# A minibinder against a Bacillota phosphotransferase

A lone phenylalanine stands out among the helices of this target site, with methionines, valines and several acidic residues around it. The target is a phosphoenolpyruvate–glycerone phosphotransferase from Bacillota, or possibly one domain of it.

Target sequence: MSTGILIVSHSEKLAQGLVELVSEMGNENVIIREAGGTSDGRLGTDAVRIQEALESSDFENCKSILIYCDLGSSIISSEMAIEMIDDDDLTEKIHLVDCPLVEGAFTGVVQASVTDDVDEIINVSKQARDMHKGDDA

The starting minibinder has 66 residues and meets the site with two helices.

Starting sequence: MRRSAREEAIDIARQRFAELYRSLDPDGRFAVIFAAFEFLDILRRTGDPEEALRRFEETVERRLNR

The predicted pose of the binder on its target:
């Protein structure tokens, strides 16, 4: 079964760029979409836009849907979008992942390409939370 | 379904990434992500899947031995 990944950001361009970046490691097992910015293309978040993405036919056959967020209001809008969904079967599949956006989504896509075990995918994304960058540490 | 040599190389890199990443400490996890990006860059520039995969493994080994 497929895993859905939804990238939510204050910036539509950032979300689209991240979709492009992580999609190189994706395959038929992972469906990757974005709901960045407002519906009119400005900076901000839009719970209705997020809800519409979660309810779209693109995720129809996904076992799980994982939301990756950049900043605080992206998290709040995503939580609001989930609350606005009336379909309990859908909401049971949705997981908001507590991780840094770029590294968490990248590792999530790689893992979702090789397994549909949602707990395993979330775990590897969360492991990005304490990642160290740089060669000189 | 027919897959290109590029797609096969990415599938191998995906599998190796998944095998390595979860068992490593934070520095090791960064090293594997770095190697995956380098793999993709080399694959795009050269179109040589064997070279890209060789460099992936070399980069992981080099950074884990720091």
């Amino acid at each position: 079964m497929s895993t859905g990944i939804l990238i939510v950001s204050h910036s539509e361009k950032l979300a689209q760029g991240l979709v492009e970046l992580v999609s190189e490691m994706g395959n038929e097992n992972v469906i990757i979409r974005e709901a960045g910015g407002t519906s009119d293309g400005r900076l901000g978040t839009d719970a209705v836009r997020i809800q519409e993405a979660l309810e779209s036919s693109d995720f129809e056959n996904c076992k799980s849907i994982l939301i990756y967020c950049d900043l605080g209001s992206s998290i709040i809008s995503s939580e609001m979008a989930i609350e606005m969904i009336d379909d309990d079967d859908l909401t049971e599949k949705i997981h908001l992942v507590d991780c840094p956006l770029v590294e968490g989504a990248f590792t999530g896509v790689v893992q979702a390409s090789v397994t549909d075990d949602v707990d395993e995918i979330i775990n590897v994304s969360k492991q990005a939370r304490d990642m160290h960058k740089g060669d000189d540490a | 379904m027919r897959r290109s040599a590029r797609e096969e190389a990415i599938d191998i890199a995906r599998q190796r990434f998944a095998e390595l990443y979860r068992s490593l400490d934070p520095d090791g996890r960064f090293a594997v992500i770095f190697a995956a990006f380098e793999f993709l860059d080399i694959l795009r520039r050269t179109g040589d899947p064997e070279e890209a995969l060789r460099r992936f493994e070399e980069t992981v080994e080099r950074r884990l031995n720091r």

Every structure and binding outcome here is computed, and none comes from measurement. Each round mutates the best design so far, called the parent, and is judged against it.

## Round 1: F17N

Phe17, on the binder's first helix, rests against the target's Phe106, Thr107 and Val110. For the F17N variant, predicted binding deteriorates. Asn17 reaches only Val110, suggesting that a small polar amide cannot cover this largely nonpolar patch as a ring does.

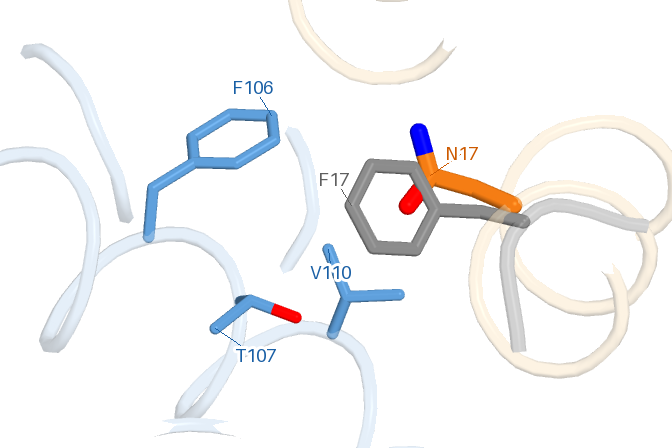
F17N beside the target's Phe106, Thr107 and Val110, with the old side chain gray, the new one orange and target residues blue. Only one of the repeated predictions is pictured each time, with dashes for its possible hydrogen bonds; the text follows the consensus of the predictions, so the two can differ.

## Round 2: P26N

Pro26, in the binder's second helix, lies against the target's Asp130. Taken on its own, P26N appears to disfavor binding in the model. Asn26 only grazes Asp130, and the binder's Arg29 loses its salt bridge to that residue. Backbone-mediated hydrogen bonds from the binder's Arg22 and Arg29 to the target's Gln127 also go, though Arg29 finds another bond to Gln127. The rigid proline may help position this region.

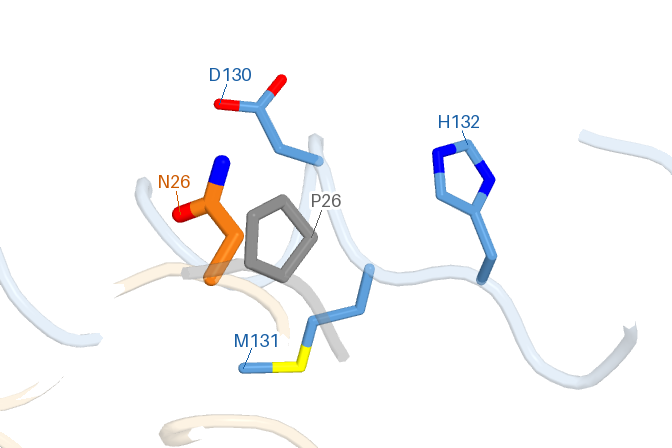
P26N near the target's Asp130, Met131 and His132.

## Round 3: P26N + R66N

Pro26 is again replaced beside the target's Asp130, along with the binder's terminal Arg66, which brushes the target's Asp135. Predicted affinity declines from the parent's. Asn66 has no lasting contact, while Asn26 does sit against Asp130 this time. The same backbone-mediated bonds to the target's Gln127 disappear, so they may explain both P26N results better than the Asp130 contact does.

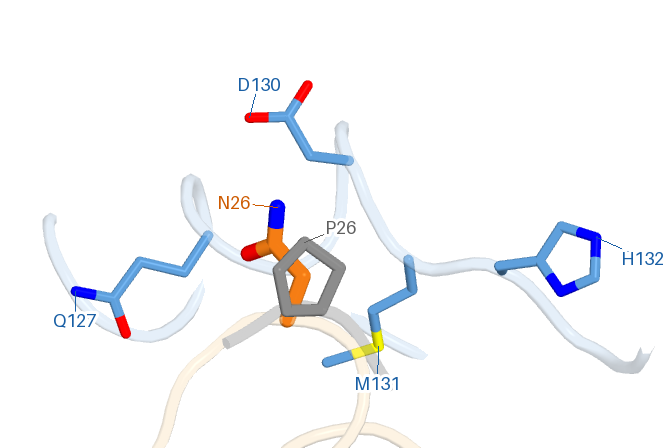
P26N with the target's Gln127, Asp130, Met131 and His132.

## Round 4: R14Y

Arg14, on the binder's first helix, hydrogen-bonds to the backbone of the target's Met25 and Gly26 and lies along Met25, Asn27, Val110, Ser113 and Val114. R14Y is predicted to strongly disfavor complex formation. The model cannot place this binder reliably, so there are no new contacts to read. Plausibly, a stiff ring cannot imitate a flexible chain whose tip donates hydrogen bonds to backbone carbonyls.

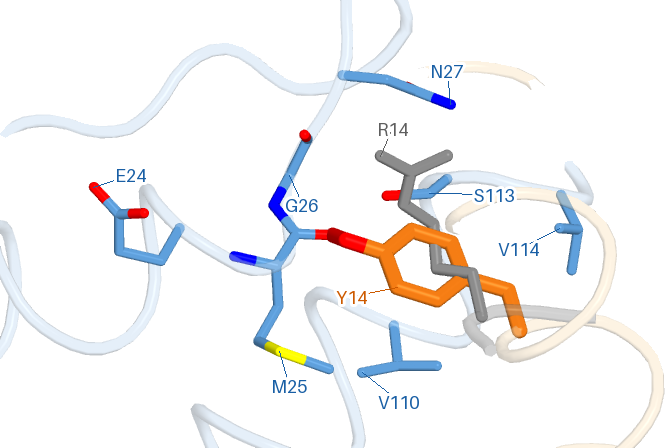
R14Y with the target's Glu24 to Asn27, Val110, Ser113 and Val114.

## Round 5: Y21Q + R44E

The binder's Tyr21, on the first helix, touches the target's Thr107, Val124, Gln127 and Met131 and hydrogen-bonds to the Val124 backbone. Its Arg44, on the second, forms a salt bridge with the target's Glu24. For this variant, modelled binding probably weakens.

Gln21 bonds to the target's Thr107 backbone and Gln111 but no longer reaches Gln127 or Met131. Glu44, now sharing Glu24's charge, makes no stable contact. Either change could be responsible.

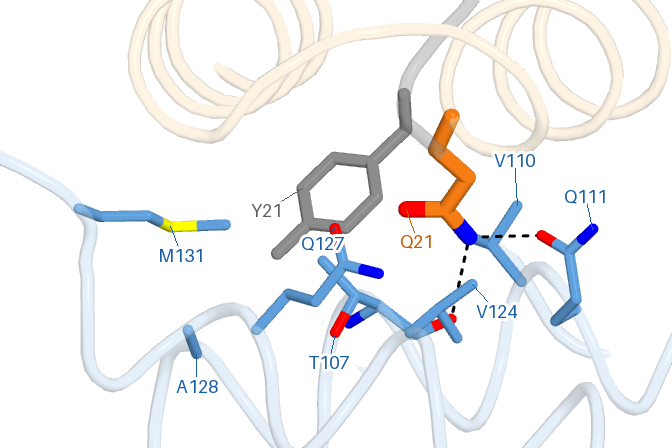
Y21Q among the target's Thr107, Gln111, Val124, Gln127 and Met131.

## Round 6: I10V + A18E + F30L

On the binder's first helix, Ile10 leans on the target's Met25, and Ala18 skims its Val110, Gln111 and Val114. On the second, Phe30 covers the target's Met131, His132 and Lys133. Taken together, these mutations appear to disfavor binding in the model. No trustworthy placement emerges, so contacts cannot explain the result. A charge beside valines might be costly, but A18E is not tested alone.

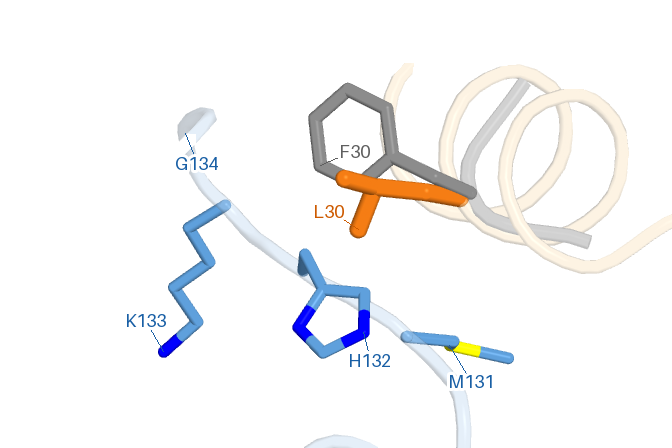
F30L beside the target's loop from Met131 to Gly134.

## Round 7: I10K + F30A

The binder's Ile10, against the target's Met25, becomes lysine, and its Phe30, against Met131 to Lys133, becomes alanine. Predicted affinity improves over the parent's, and both mutations are carried forward.

Lys10 hydrogen-bonds to the backbone of the target's Glu24, in an acidic neighborhood that should suit an amine. Ala30 touches only the target's Met131. The added polar bond may help, or the loop may prefer a smaller neighbor; the pair cannot separate these ideas.

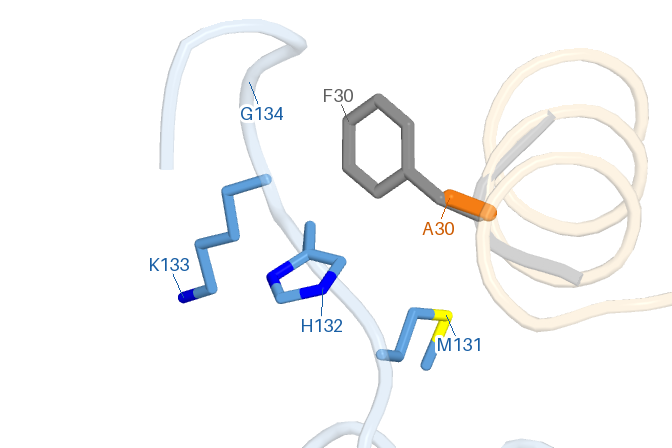
F30A beside the target's Met131, His132, Lys133 and Gly134.

## Round 8: R22P

The parent's Arg22, late in the first helix, forms a salt bridge with the target's Glu120. R22P is predicted to favor complex formation, and it joins the parent. Pro22 gives up the bridge but nestles against the target's Val124, while its backbone hydrogen-bonds to Gln127. Proline probably steadies the backbone here and offers a compact nonpolar surface, which may be worth more than a charge pair.

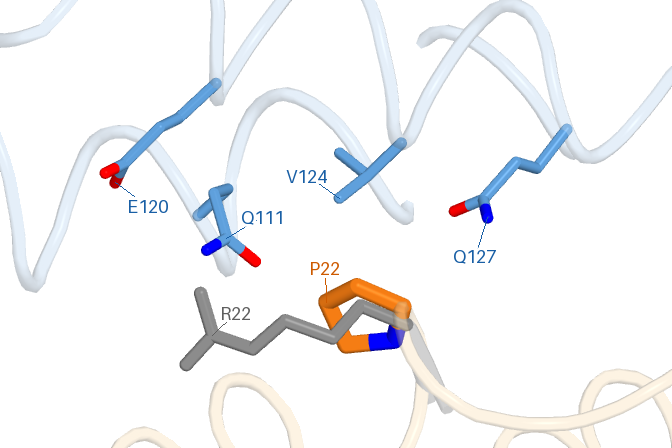
R22P with the target's Gln111, Glu120, Val124 and Gln127.

## Round 9: Y21F + P22A + F37L

The binder's Tyr21 bonds to the target's Val124 backbone, and Pro22 contacts Val124 and Gln127. Its Phe37, on the second helix, touches the target's Leu21 and Phe106. For this variant, predicted binding deteriorates sharply.

Phe21 lacks the hydroxyl and loses the bond to Val124, along with contact to the target's Met131. Ala22 falls out of contact, and Leu37 keeps only Phe106. Weakened anchoring around Val124 and Gln127 is a reasonable explanation, though no mutation is isolated.

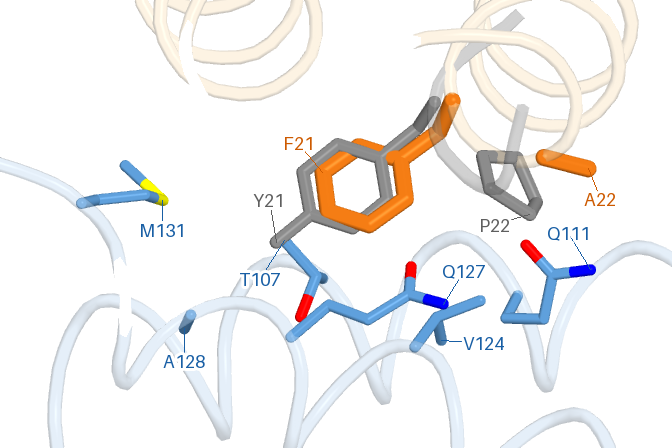
Y21F + P22A near the target's Thr107, Val124, Gln127 and Met131.

## Round 10: Y21W

The binder's Tyr21 spans the target's Thr107, Val124, Gln127 and Met131. By itself, Y21W appears to reduce computed binding. Trp21 keeps the bond to the Val124 backbone, adds one to Gln127 and trades Met131 for Ala128. However, the binder's Pro22 loses its hold on Val124 and Gln127, and its Arg29 loses the bond to the Gln127 backbone. The larger ring seems to make its contacts at its neighbors' expense.

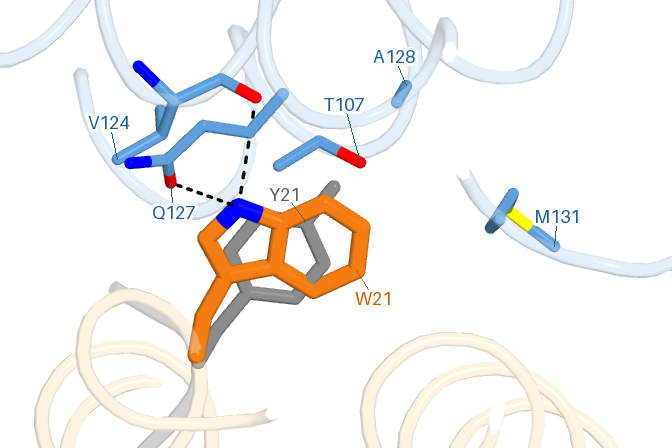
Y21W among the target's Thr107, Val124, Gln127, Ala128 and Met131.

## Round 11: F17Y

The binder's Phe17 lies over the target's Phe106, Thr107 and Val110. Predicted affinity shows no real departure from the parent's, so the parent stays. Tyr17 preserves those contacts and adds a hydrogen bond to Thr107, while the binder's Ile33 shifts from Thr107 to the target's Glu103. Set beside F17N, this suggests that the ring matters more than the hydroxyl, whose bond may only repay the cost of leaving water.

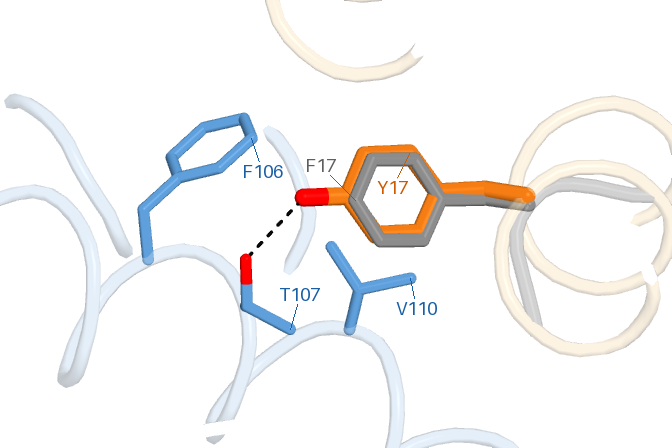
F17Y against the target's Phe106, Thr107 and Val110.

## Round 12: S4A + F17Y + F37L

The binder's Ser4, early in the first helix, has no regular target partner. Phe17 covers the target's Phe106, Thr107 and Val110, and Phe37 meets its Leu21 and Phe106. The combination is predicted to favor complex formation and becomes the parent.

Ala4 remains off the interface, Tyr17 again bonds to Thr107, and Leu37 keeps only Phe106. The binder's Ile33 leaves Thr107 for the target's Glu103 and Phe106. Since F17Y alone is neutral, the gain presumably involves the others, perhaps through a steadier helix or a better fit around Phe106.

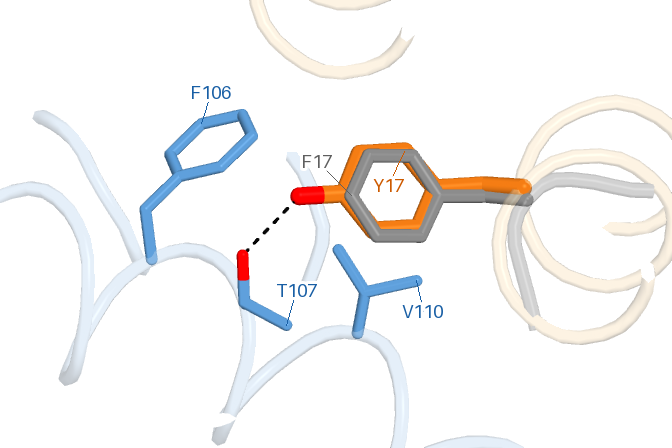
F17Y beside the target's Phe106, Thr107 and Val110.

## Round 13: R14F + R44H

The parent's Arg14 bonds to the backbone of the target's Met25 and Gly26 and touches Met25, Asn27 and Val110. Its Arg44 pairs with the target's Glu24. For this variant, modelled binding deteriorates steeply.

Phe14 retains Met25 and Val110, but its ring has no hydrogen-bond donor. His44 replaces the salt bridge with a hydrogen bond to Glu24. Round 4 makes position 14 the likelier cause, although R44H may contribute.

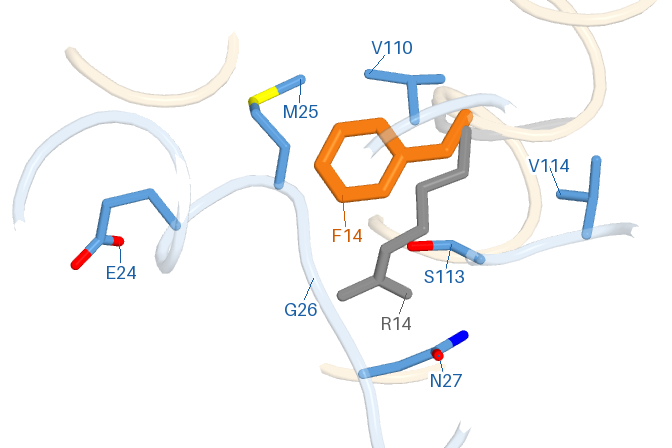
R14F with the target's Glu24 to Asn27, Val110, Ser113 and Val114.

## Round 14: A18M

The parent's Ala18 makes only glancing contact with the target's Gln111 and Val114. On its own, A18M appears binding-neutral in the prediction and is not kept. Met18 reaches the target's Val110, Gln111 and Val124, and the binder's Arg14 picks up Val114. There is evidently room here, but the added contacts do not explain the flat result.

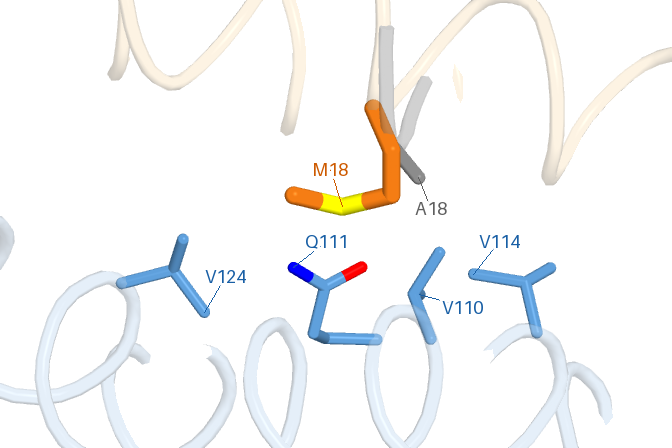
A18M with the target's Val110, Gln111, Val114 and Val124.

## Round 15: R14Y

This mutation now meets the updated parent, whose Arg14 still bonds to the target's Met25 and Gly26 backbone. Predicted affinity falls far below the parent's. Tyr14 touches the target's Met25 and Val110 and bonds to the Glu24 backbone, but loses Asn27 and the original hydrogen bonds. A bond to a nearby carbonyl is apparently no substitute for arginine's arrangement.

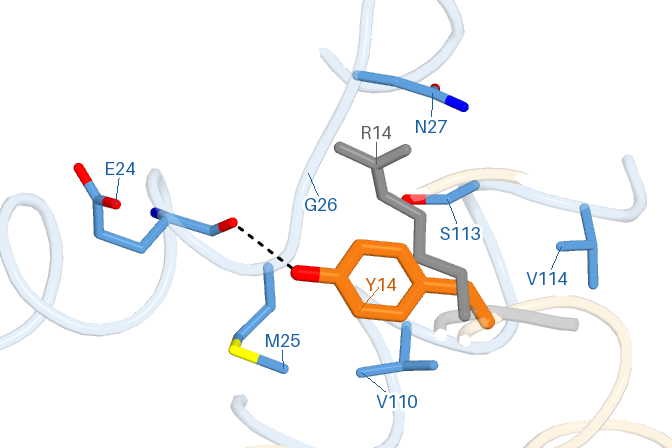
R14Y beside the target's Glu24, Met25, Gly26, Asn27 and Val110.

## Round 16: R6Y + R14K

The parent's Arg6, on the first helix, just brushes the target's Glu24, while Arg14 holds the Met25 to Asn27 stretch. This pair is predicted to disfavor complex formation. Tyr6 has no persistent contact. Lys14 keeps the backbone bonds to Met25 and Gly26 but loses Asn27. Those retained bonds may explain why the decline is milder than with rings at position 14, though the remaining cost could come from either mutation.

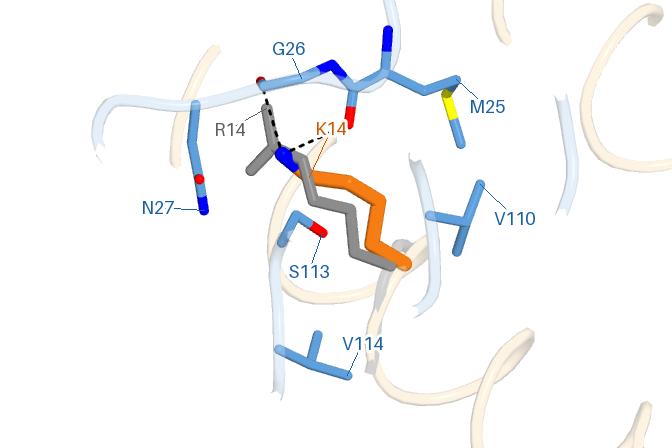
R14K with the target's Met25, Gly26, Asn27 and Val110.

## Round 17: R14K + Y21M + A30G

The binder's Arg14 bonds to the target's Met25 and Gly26, Tyr21 bonds to its Val124, and Ala30 touches its Met131. For this variant, predicted binding deteriorates greatly. The model finds no dependable arrangement, leaving no contacts to interpret. Altering both anchors while putting flexible glycine into a helix may be too much at once.

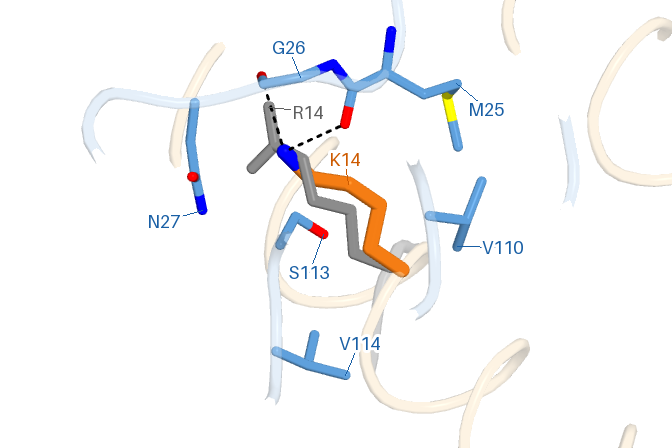
R14K near the target's Met25 to Asn27, Val110, Ser113 and Val114.

## The final design and what the target wants

The best design is the one from round 12, carrying S4A + I10K + F17Y + R22P + F30A + F37L. Its predicted binding is far better than that of the start, and its interface is modelled with confidence.

Final sequence: MRRAAREEAKDIARQRYAELYPSLDPDGRAAVIFAALEFLDILRRTGDPEEALRRFEETVERRLNR

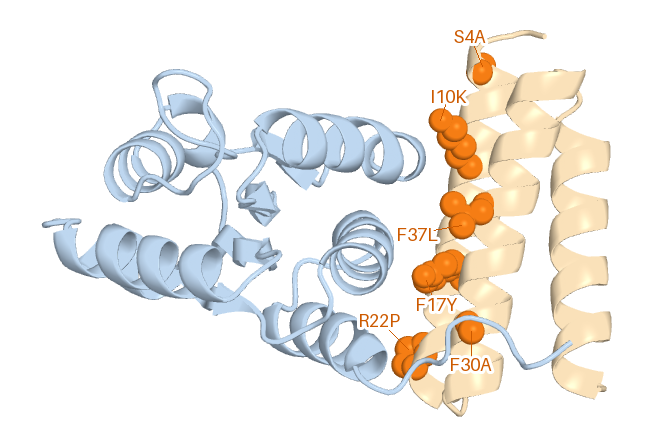
The final complex, with the target pale blue, the binder pale orange and side chains that differ from the start as orange spheres.

The predictions favor arginine at binder position 14, donating hydrogen bonds to the backbone of the target's Met25 and Gly26. Nearby, the binder's Lys10 and Arg44 engage the target's Glu24 and its Leu40 rests on Glu24 and Met25, though none is tested alone.

Over the target's Phe106, they favor phenylalanine or tyrosine at binder position 17, flanked in the final design by nonpolar Ile33, Ala36 and Leu37. Toward the target's Val124, Gln127 and Asp130, they favor tyrosine at binder position 21 and prolines at 22 and 26, with Arg29 linking Gln127 and Asp130. Alanine suffices at binder position 30.

The predictions argue against rings at binder position 14, asparagine at 17 or 26, and tryptophan at 21. Extra contacts alone, as with Met18, bring no computed benefit, and the designs that fare best preserve the backbone hydrogen bonds at both ends of the site.